The target is a thioesterase domain-containing protein.

Target sequence: MSVPGNLVSTITAPLRWGDMDAYGHANNTVYFRFFEEARIVWLADINIGMDGPTGPIIIKTSATFLKELKHPANLVITTFADKAGNTSLDTYHEIKDADSGQLYAEGYAKLVWFDHNTRSSCPLPDALRALATHA

Starting nanobody, numbered sequentially along the chain: QGQLVESGGGLVQPGGSLRLSCADAGSEFYLYKVGWYRQAPGKERELVARIGVSGYTNYADFVKGRFTISRDNAKSTLYLQMNSLKPEDTAMYYCAKSLPTGLGGTKYYWGQGTRVTVSA

The two are predicted to dock like this:
């Protein structure tokens, strides 16, 4: 199975023992933290900081949980960008096992670029638009 | 995963050109940031150029305008076109692929290096 869009980032991260809930598997909320970290690392790598007057907000997010994560595991999280509008961008994620390649989950977030001073949406940075519209 | 092999180094006159190649015999080359680093005798290894998963490039200040990094994911190969070479560019050139970690660090996998000598 594959997600839409152009691959824009890869990170690796360990599943931590404390990420598991009482059933011995990663709680569903933990997956969204991996997606978030992947997006932040990606944006930093292309010089888009979170401390300026504009930045992304998430207006929708979802995940498909395909296989339970259980400690210990080393993960590879990939991020894909798609469908750049004037102010918005779709992002997709995969979480895979770094050793076996087992797909654990797929993620989605719709980002909107937001001007914190005007409290309204604003145009995407040009760097993001180019990544999401070029096949 | 650590199966990077550089080629294309050699002896060249000042002002000349070389094209370095780095082949990744491992799988999933397209998932990594890849770059060229160099080390002259008595100096620390330093970044020359890097190209990310999305194609975003970063060049060291000393090579801007003279070198061009590129990647061909279908061939699992990284390139460095080196023009207007200077004696100061003499060094061992290393290919590396890397993954950022969720813990704020980066994993690196290095090739063996290829020697570039620029002499009159």
């Amino acid at each position: 199975m594959s997600v839409p869009g152009n691959l824009v980032s890869t990170i690796t991260a360990p599943l931590r023992w404390g990420d598991m809930d009482a059933y011995g598997h990663a709680n569903n909320t933990v997956y969204f933290r991996f997606f978030e970290e992947a997006r932040i690392v990606w944006l930093a790598d292309i010089n888009i900081g979170m401390d300026g007057p504009t930045g992304p907000i998430i207006i929708k997010t979802s995940a498909t949980f395909l296989k339970e994560l259980k400690h210990p595991a080393n993960l590879v999280i990939t991020t894909f960008a798609d469908k750049a509008g004037n102010t918005s961008l779709d992002t997709y994620h995969e979480i895979k096992d770094a050793d076996s390649g087992q797909l654990y989950a797929e993620g989605y977030a719709k980002l909107v670029w937001f001007d914190h001073n005007t409290r309204s949406s604003c145009p995407l940075p040009d760097a993001l638009r180019a990544l999401a519209t070029h096949a | 995963q650590g199966q990077l092999v550089e080629s294309g180094g050699g002896l060249v006159q000042p002002g000349g050109s070389l094209r370095l190649s780095c082949a990744d015999a491992g799988s999933e080359f397209y998932l990594y940031k890849v770059g060229w680093y160099r080390q002259a005798p008595g100096k620390e290894r330093e970044l020359v150029a890097r190209i990310g998963v999305s194609g975003y490039t970063n060049y060291a200040d000393f090579v801007k305008g003279r070198f061009t990094i590129s990647r061909d994911n279908a061939k699992s190969t990284l390139y460095l076109q080196m023009n207007s070479l200077k004696p100061e560019d003499t060094a061992m050139y290393y290919c590396a692929k890397s993954l950022p970690t969720g813990l704020g660090g980066t994993k690196y996998y290095w090739g063996q290096g290829t020697r570039v000598t620029v002499s009159a």

Every structure and outcome here is a computer prediction, with nothing measured in the lab.

## Round 1: Y30I and V53M

The nanobody's Tyr30, in CDR1, rests against target Leu7, while Val53 in CDR2 covers target Leu7, Val8 and Ser9. Combining Y30I with V53M gives a large predicted loss, so the starting design remains the parent sequence.

Ile30 hardly reaches Leu7. Met53 extends to target Thr10 and binder Tyr56 gains a hydrogen bond to the backbone of target Ile46, but binder Ser54 loses target Leu131. The added contacts may not make up for the lost hydrophobic packing.

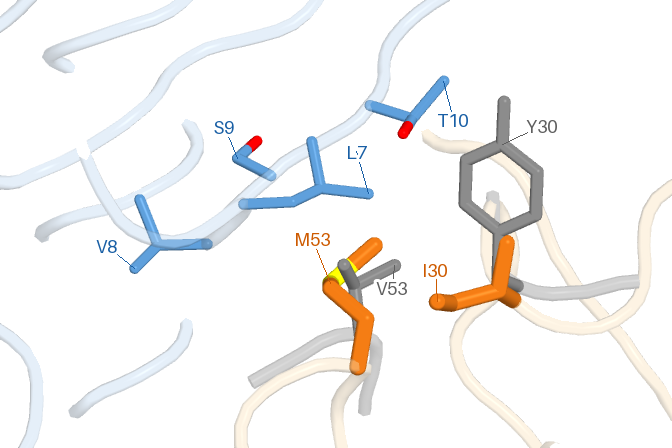
Y30I and V53M, with old side chains in gray, new ones in orange, and target Leu7, Val8, Ser9 and Thr10 in blue. Throughout, dashed lines are the polar contacts of just the one model drawn; the discussion ignores those that don't recur across predictions.

## Round 2: S54L and G102L

S54L enlarges a CDR2 serine that touches target Val8 and Leu131. G102L adds a side chain to a CDR3 glycine whose backbone hydrogen-bonds to that of target Thr12. The predicted loss is large, and both mutations are dropped.

No reliable binding arrangement emerges. Crowding at either small residue could be responsible.

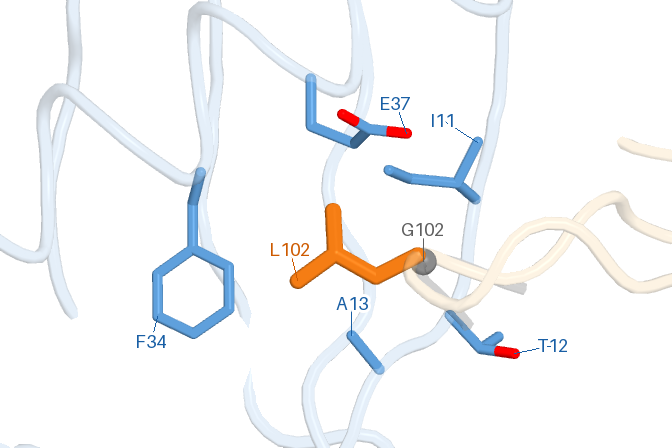
G102L beside target Thr12, Ala13, Phe34 and Glu37.

## Round 3: L31T and T101Y

Leu31 in CDR1 lies against target Thr10 and hydrogen-bonds to it through the backbone, while Thr101 in CDR3 touches target Thr12. Together, L31T and T101Y cause a large predicted loss and are discarded.

The nanobody's placement is too uncertain to read contacts from. Less hydrophobic surface at position 31 and extra bulk at 101 are both possible causes.

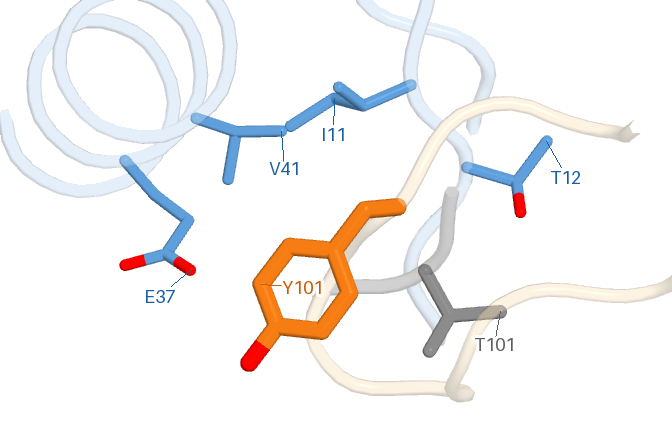
T101Y with target Ile11, Thr12, Glu37 and Val41.

## Round 4: L31H and K33Y

Both mutations fall in CDR1: L31H replaces the leucine on target Thr10, and K33Y replaces a lysine that forms a salt bridge with target Asp45. A large predicted loss leaves the parent sequence unchanged.

The modelled complex is unreliable. Tyrosine has no positive charge to offer Asp45, which may matter, although the histidine could also contribute.

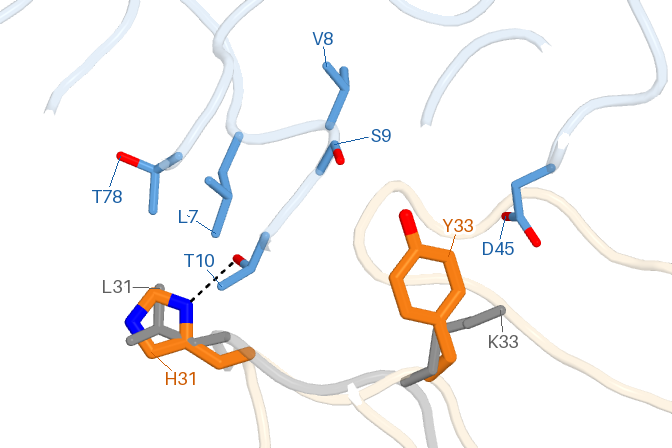
L31H and K33Y near target Thr10, Asp45 and Thr78.

## Round 5: V53W and L99N

V53W puts a bulky ring where the binder's valine meets target Leu7 to Ser9. L99N puts an amide where a CDR3 leucine meets target Thr10 and Thr12. The pair is rejected with a large predicted loss.

With no dependable structure, the cause is open. Tryptophan may not fit against the target strand, or asparagine may be too polar to replace leucine.

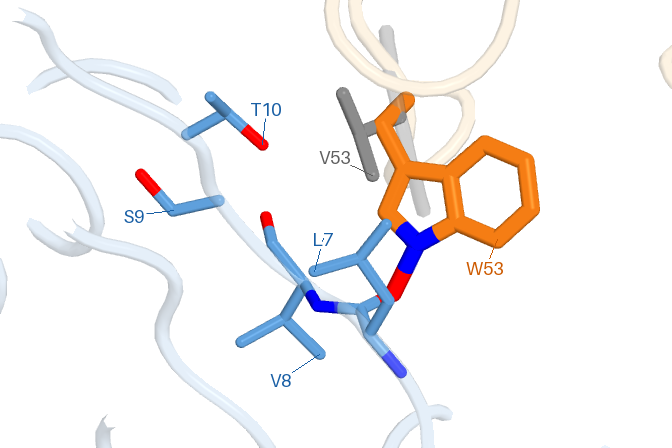
V53W alongside target Leu7, Val8, Ser9 and Thr10.

## Round 6: L31V and V53P

L31V shortens the binder side chain on target Thr10, and V53P substitutes proline for the valine spanning target Leu7 to Ser9. The result is a predicted loss, and neither is kept.

Val31 preserves leucine's contacts, and binder Tyr56 adds a hydrogen bond to the backbone of target Ile46. Pro53, however, reaches only Leu7, so reduced coverage of the strand is a plausible explanation.

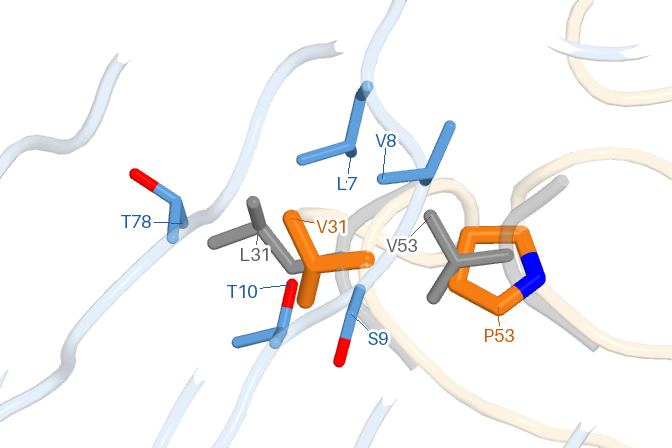
L31V and V53P with target Leu7 through Thr10 and Thr78.

## Round 7: L99V and G102Y

In CDR3, L99V trims the leucine lying on target Thr10 and Thr12, while G102Y adds a ring to the glycine bonded to Thr12's backbone. This brings a predicted gain, and the variant becomes the parent sequence.

Val99 keeps both threonine contacts and adds target Ile11. Tyr102 retains the backbone bond and reaches target Ala13 and the helix residues Phe34 and Glu37. Binder Thr101 and Leu103 loosen from target Thr12 and Pro14, respectively. The new packing probably outweighs this, though neither mutation can be credited alone.

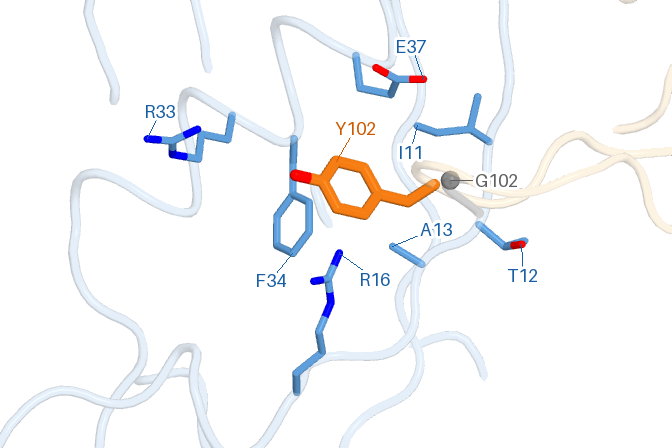
G102Y among target Thr12, Ala13, Phe34 and Glu37.

## Round 8: Y56I and L103I

Tyr56 in CDR2 leans on target Ile46 and hydrogen-bonds to Asn47, whereas Leu103 in CDR3 now only grazes target Arg16 and Glu37. Introducing Y56I and L103I produces a predicted loss, so the parent sequence stands.

Ile56 touches target Ile46 and Leu131, but its side chain cannot hydrogen-bond. Ile103 makes no consistent contact. Losing the bond to Asn47 may account for part of the decline.

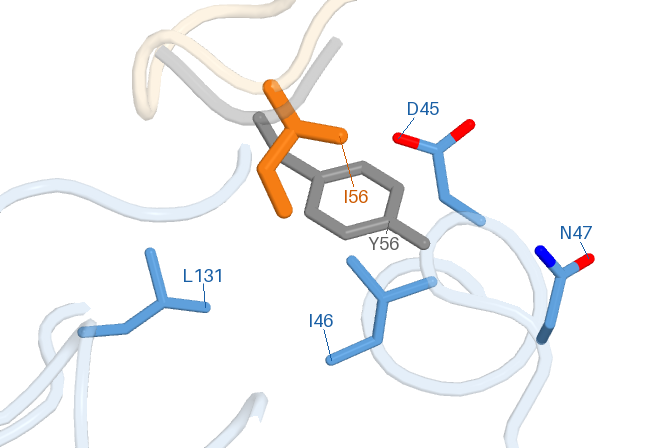
Y56I near target Asp45, Ile46, Asn47 and Leu131.

## Round 9: S54Y

S54Y alone replaces the small CDR2 residue next to target Val8 and Leu131. It incurs a large predicted loss and is set aside.

The nanobody can no longer be placed with confidence. Since leucine here was also part of a large loss in round 2, the site probably has little room for a big side chain.

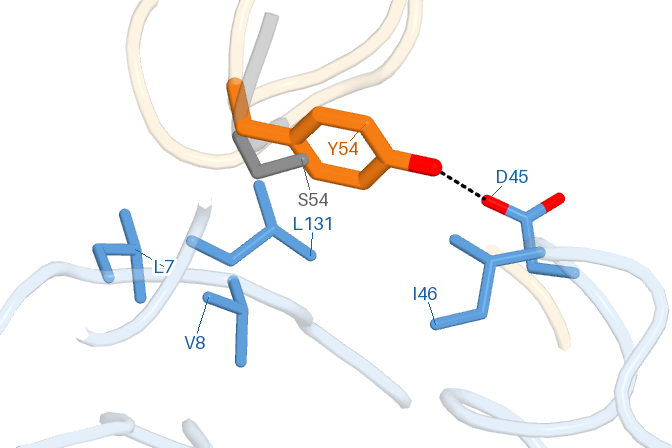
S54Y with target Val8, Ile46 and Leu131.

## Round 10: Y56H and T101R

Y56H changes the binder ring that contacts target Ile46 and Asn47, and T101R adds a charge where threonine brushes target Thr12 and Pro14. Predicted binding is essentially unchanged, and the parent sequence is retained.

His56 stays on Ile46 and hydrogen-bonds to target Asp45 instead of Asn47, while Arg101 only skims Thr12. One polar contact may be standing in for another.

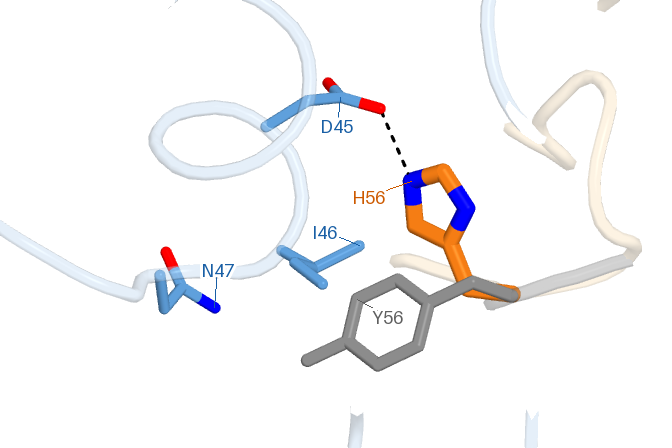
Y56H beside target Asp45, Ile46 and Asn47.

## Round 11: T101V

T101V swaps a hydroxyl for a methyl group on the CDR3 residue in light contact with target Thr12 and Pro14. A predicted gain follows, and Val101 joins the parent sequence.

Valine touches the same residues just as lightly, so the contacts do not explain the improvement. An effect on the loop's preferred shape is possible.

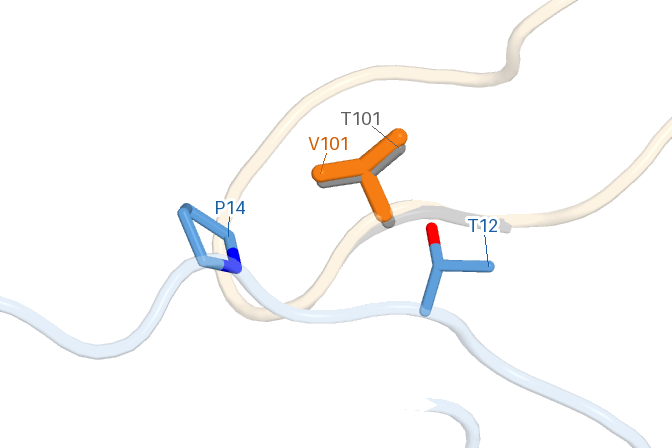
T101V next to target Thr12 and Pro14.

## Round 12: V99Y

The binder's Val99 sits against target Thr10, Ile11 and Thr12. Making it aromatic with V99Y leads to a large predicted loss, so valine stays.

No trustworthy complex results. Both leucine and valine are accommodated here, which suggests that tyrosine is too bulky and may push the neighboring CDR3 backbone off the target strand.

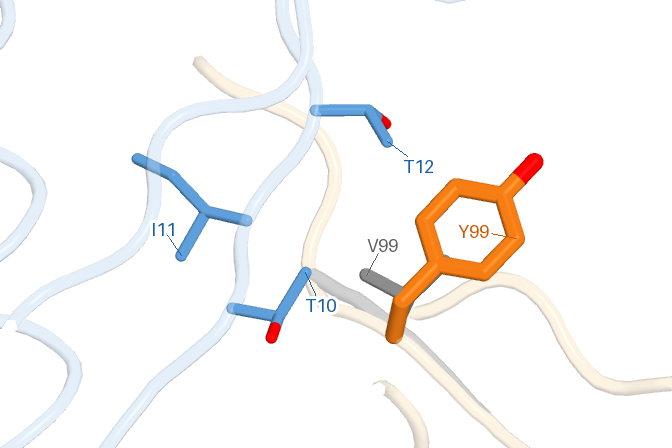
V99Y with target Thr10, Ile11 and Thr12.

## Round 13: K33R and P100T

K33R changes the binder's salt-bridge partner for target Asp45. P100T replaces a CDR3 proline that contacts target Ile11 and Val41 and hydrogen-bonds through its backbone to target Thr12. The combination yields a predicted gain, and both enter the parent sequence.

Arg33 maintains the salt bridge and packing with Asp45. Thr100 keeps proline's packing and the backbone-to-backbone bond, though another hydrogen bond to Thr12 disappears. These contacts offer no clear reason for the gain, which could come from either mutation.

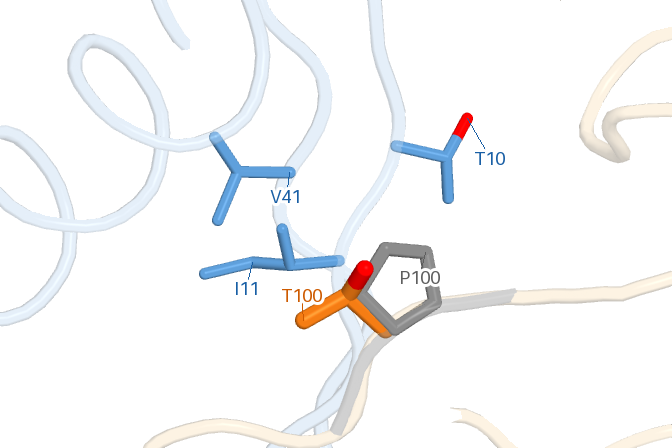
P100T near target Thr10, Ile11 and Val41.

## Round 14: R33K and Y102L

R33K restores lysine opposite target Asp45, and Y102L removes the binder ring resting on target Ala13, Phe34 and Glu37. The variant shows a predicted loss and is not carried forward.

Lys33 forms the salt bridge without arginine's packing. Leu102 keeps tyrosine's partners and adds target Ile11, and binder Thr100 gains a backbone hydrogen bond to target Thr12. The contacts give a mixed picture, but arginine, tyrosine or both may fit better through their broad, flat groups.

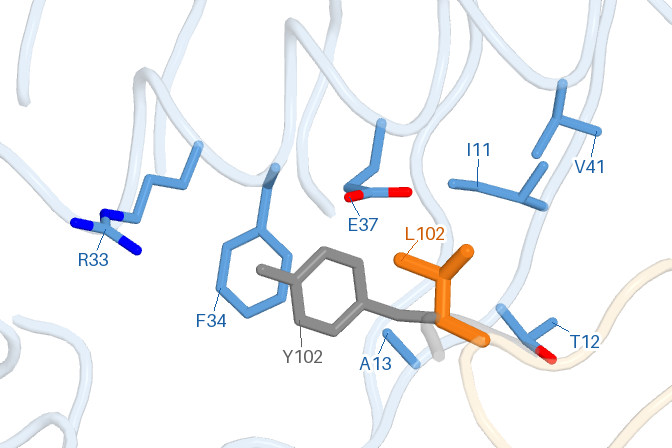
Y102L among target Ile11, Ala13, Phe34 and Glu37.

## Round 15: R33F and V99N

R33F removes the binder's charge facing target Asp45, while V99N makes the side chain on target Thr10, Ile11 and Thr12 polar. The outcome is a large predicted loss, and the parent sequence holds.

The binding arrangement is uncertain. Losing the salt bridge or burying an amide could each be costly, consistent with rounds 4 and 5, though none of these rounds isolates either effect.

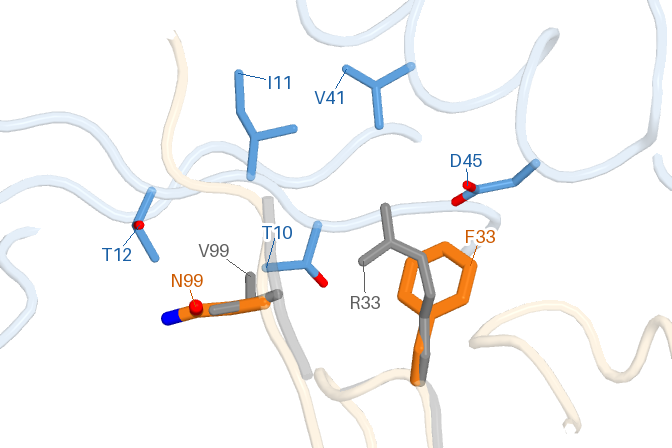
R33F and V99N laid onto the parent sequence's pose, with target Thr10, Ile11, Thr12 and Asp45.

## The resulting design

The best design comes from round 13 and carries K33R, L99V, P100T, T101V and G102Y. It shows a large predicted gain over the start, with a confidently modelled interface.

Final sequence: QGQLVESGGGLVQPGGSLRLSCADAGSEFYLYRVGWYRQAPGKERELVARIGVSGYTNYADFVKGRFTISRDNAKSTLYLQMNSLKPEDTAMYYCAKSVTVYLGGTKYYWGQGTRVTVSA

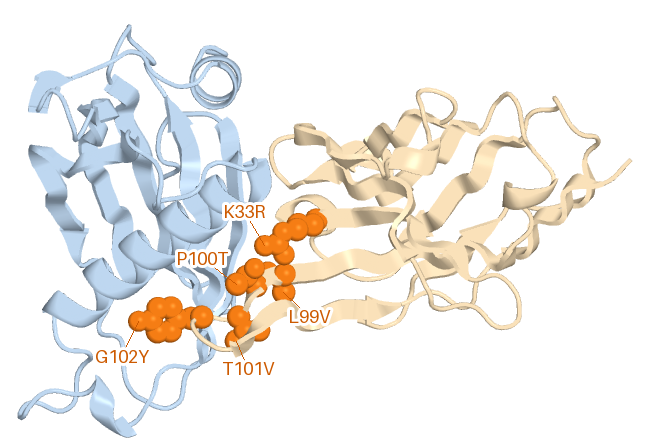
The final complex, with the target in pale blue, the nanobody in pale orange and the side chains that differ from the start as orange spheres.

## What this target wants

The predictions favor a CDR3 that runs along the target strand, with the backbones of binder positions 100 and 102 hydrogen-bonded to target Thr12. Around those bonds, the preferred combination is a compact hydrophobic Val99, Thr100 against target Ile11 and Val41, and an aromatic Tyr102 reaching target Ala13, Phe34 and Glu37. Valine is favored over threonine at binder position 101, despite scant contact.

In CDR1 and CDR2, the favored design places a positive residue, Arg33, opposite target Asp45. Tyr30, Leu31 and Val53 line the target's Leu7 to Thr10 stretch, and Ser54 stays small. Position 56 appears to suit a ring that can both cover target Ile46 and make a hydrogen bond. In the final model, binder Tyr56 and Asn58 both bond to target Asn47.

The clearest mutations to avoid are tyrosines at binder positions 54 and 99, each a large predicted loss by itself. Paired mutations argue more tentatively against removing the charge at 33, placing asparagine at 99, giving up the hydrogen bond at 56, or replacing Val53 with proline or a larger residue.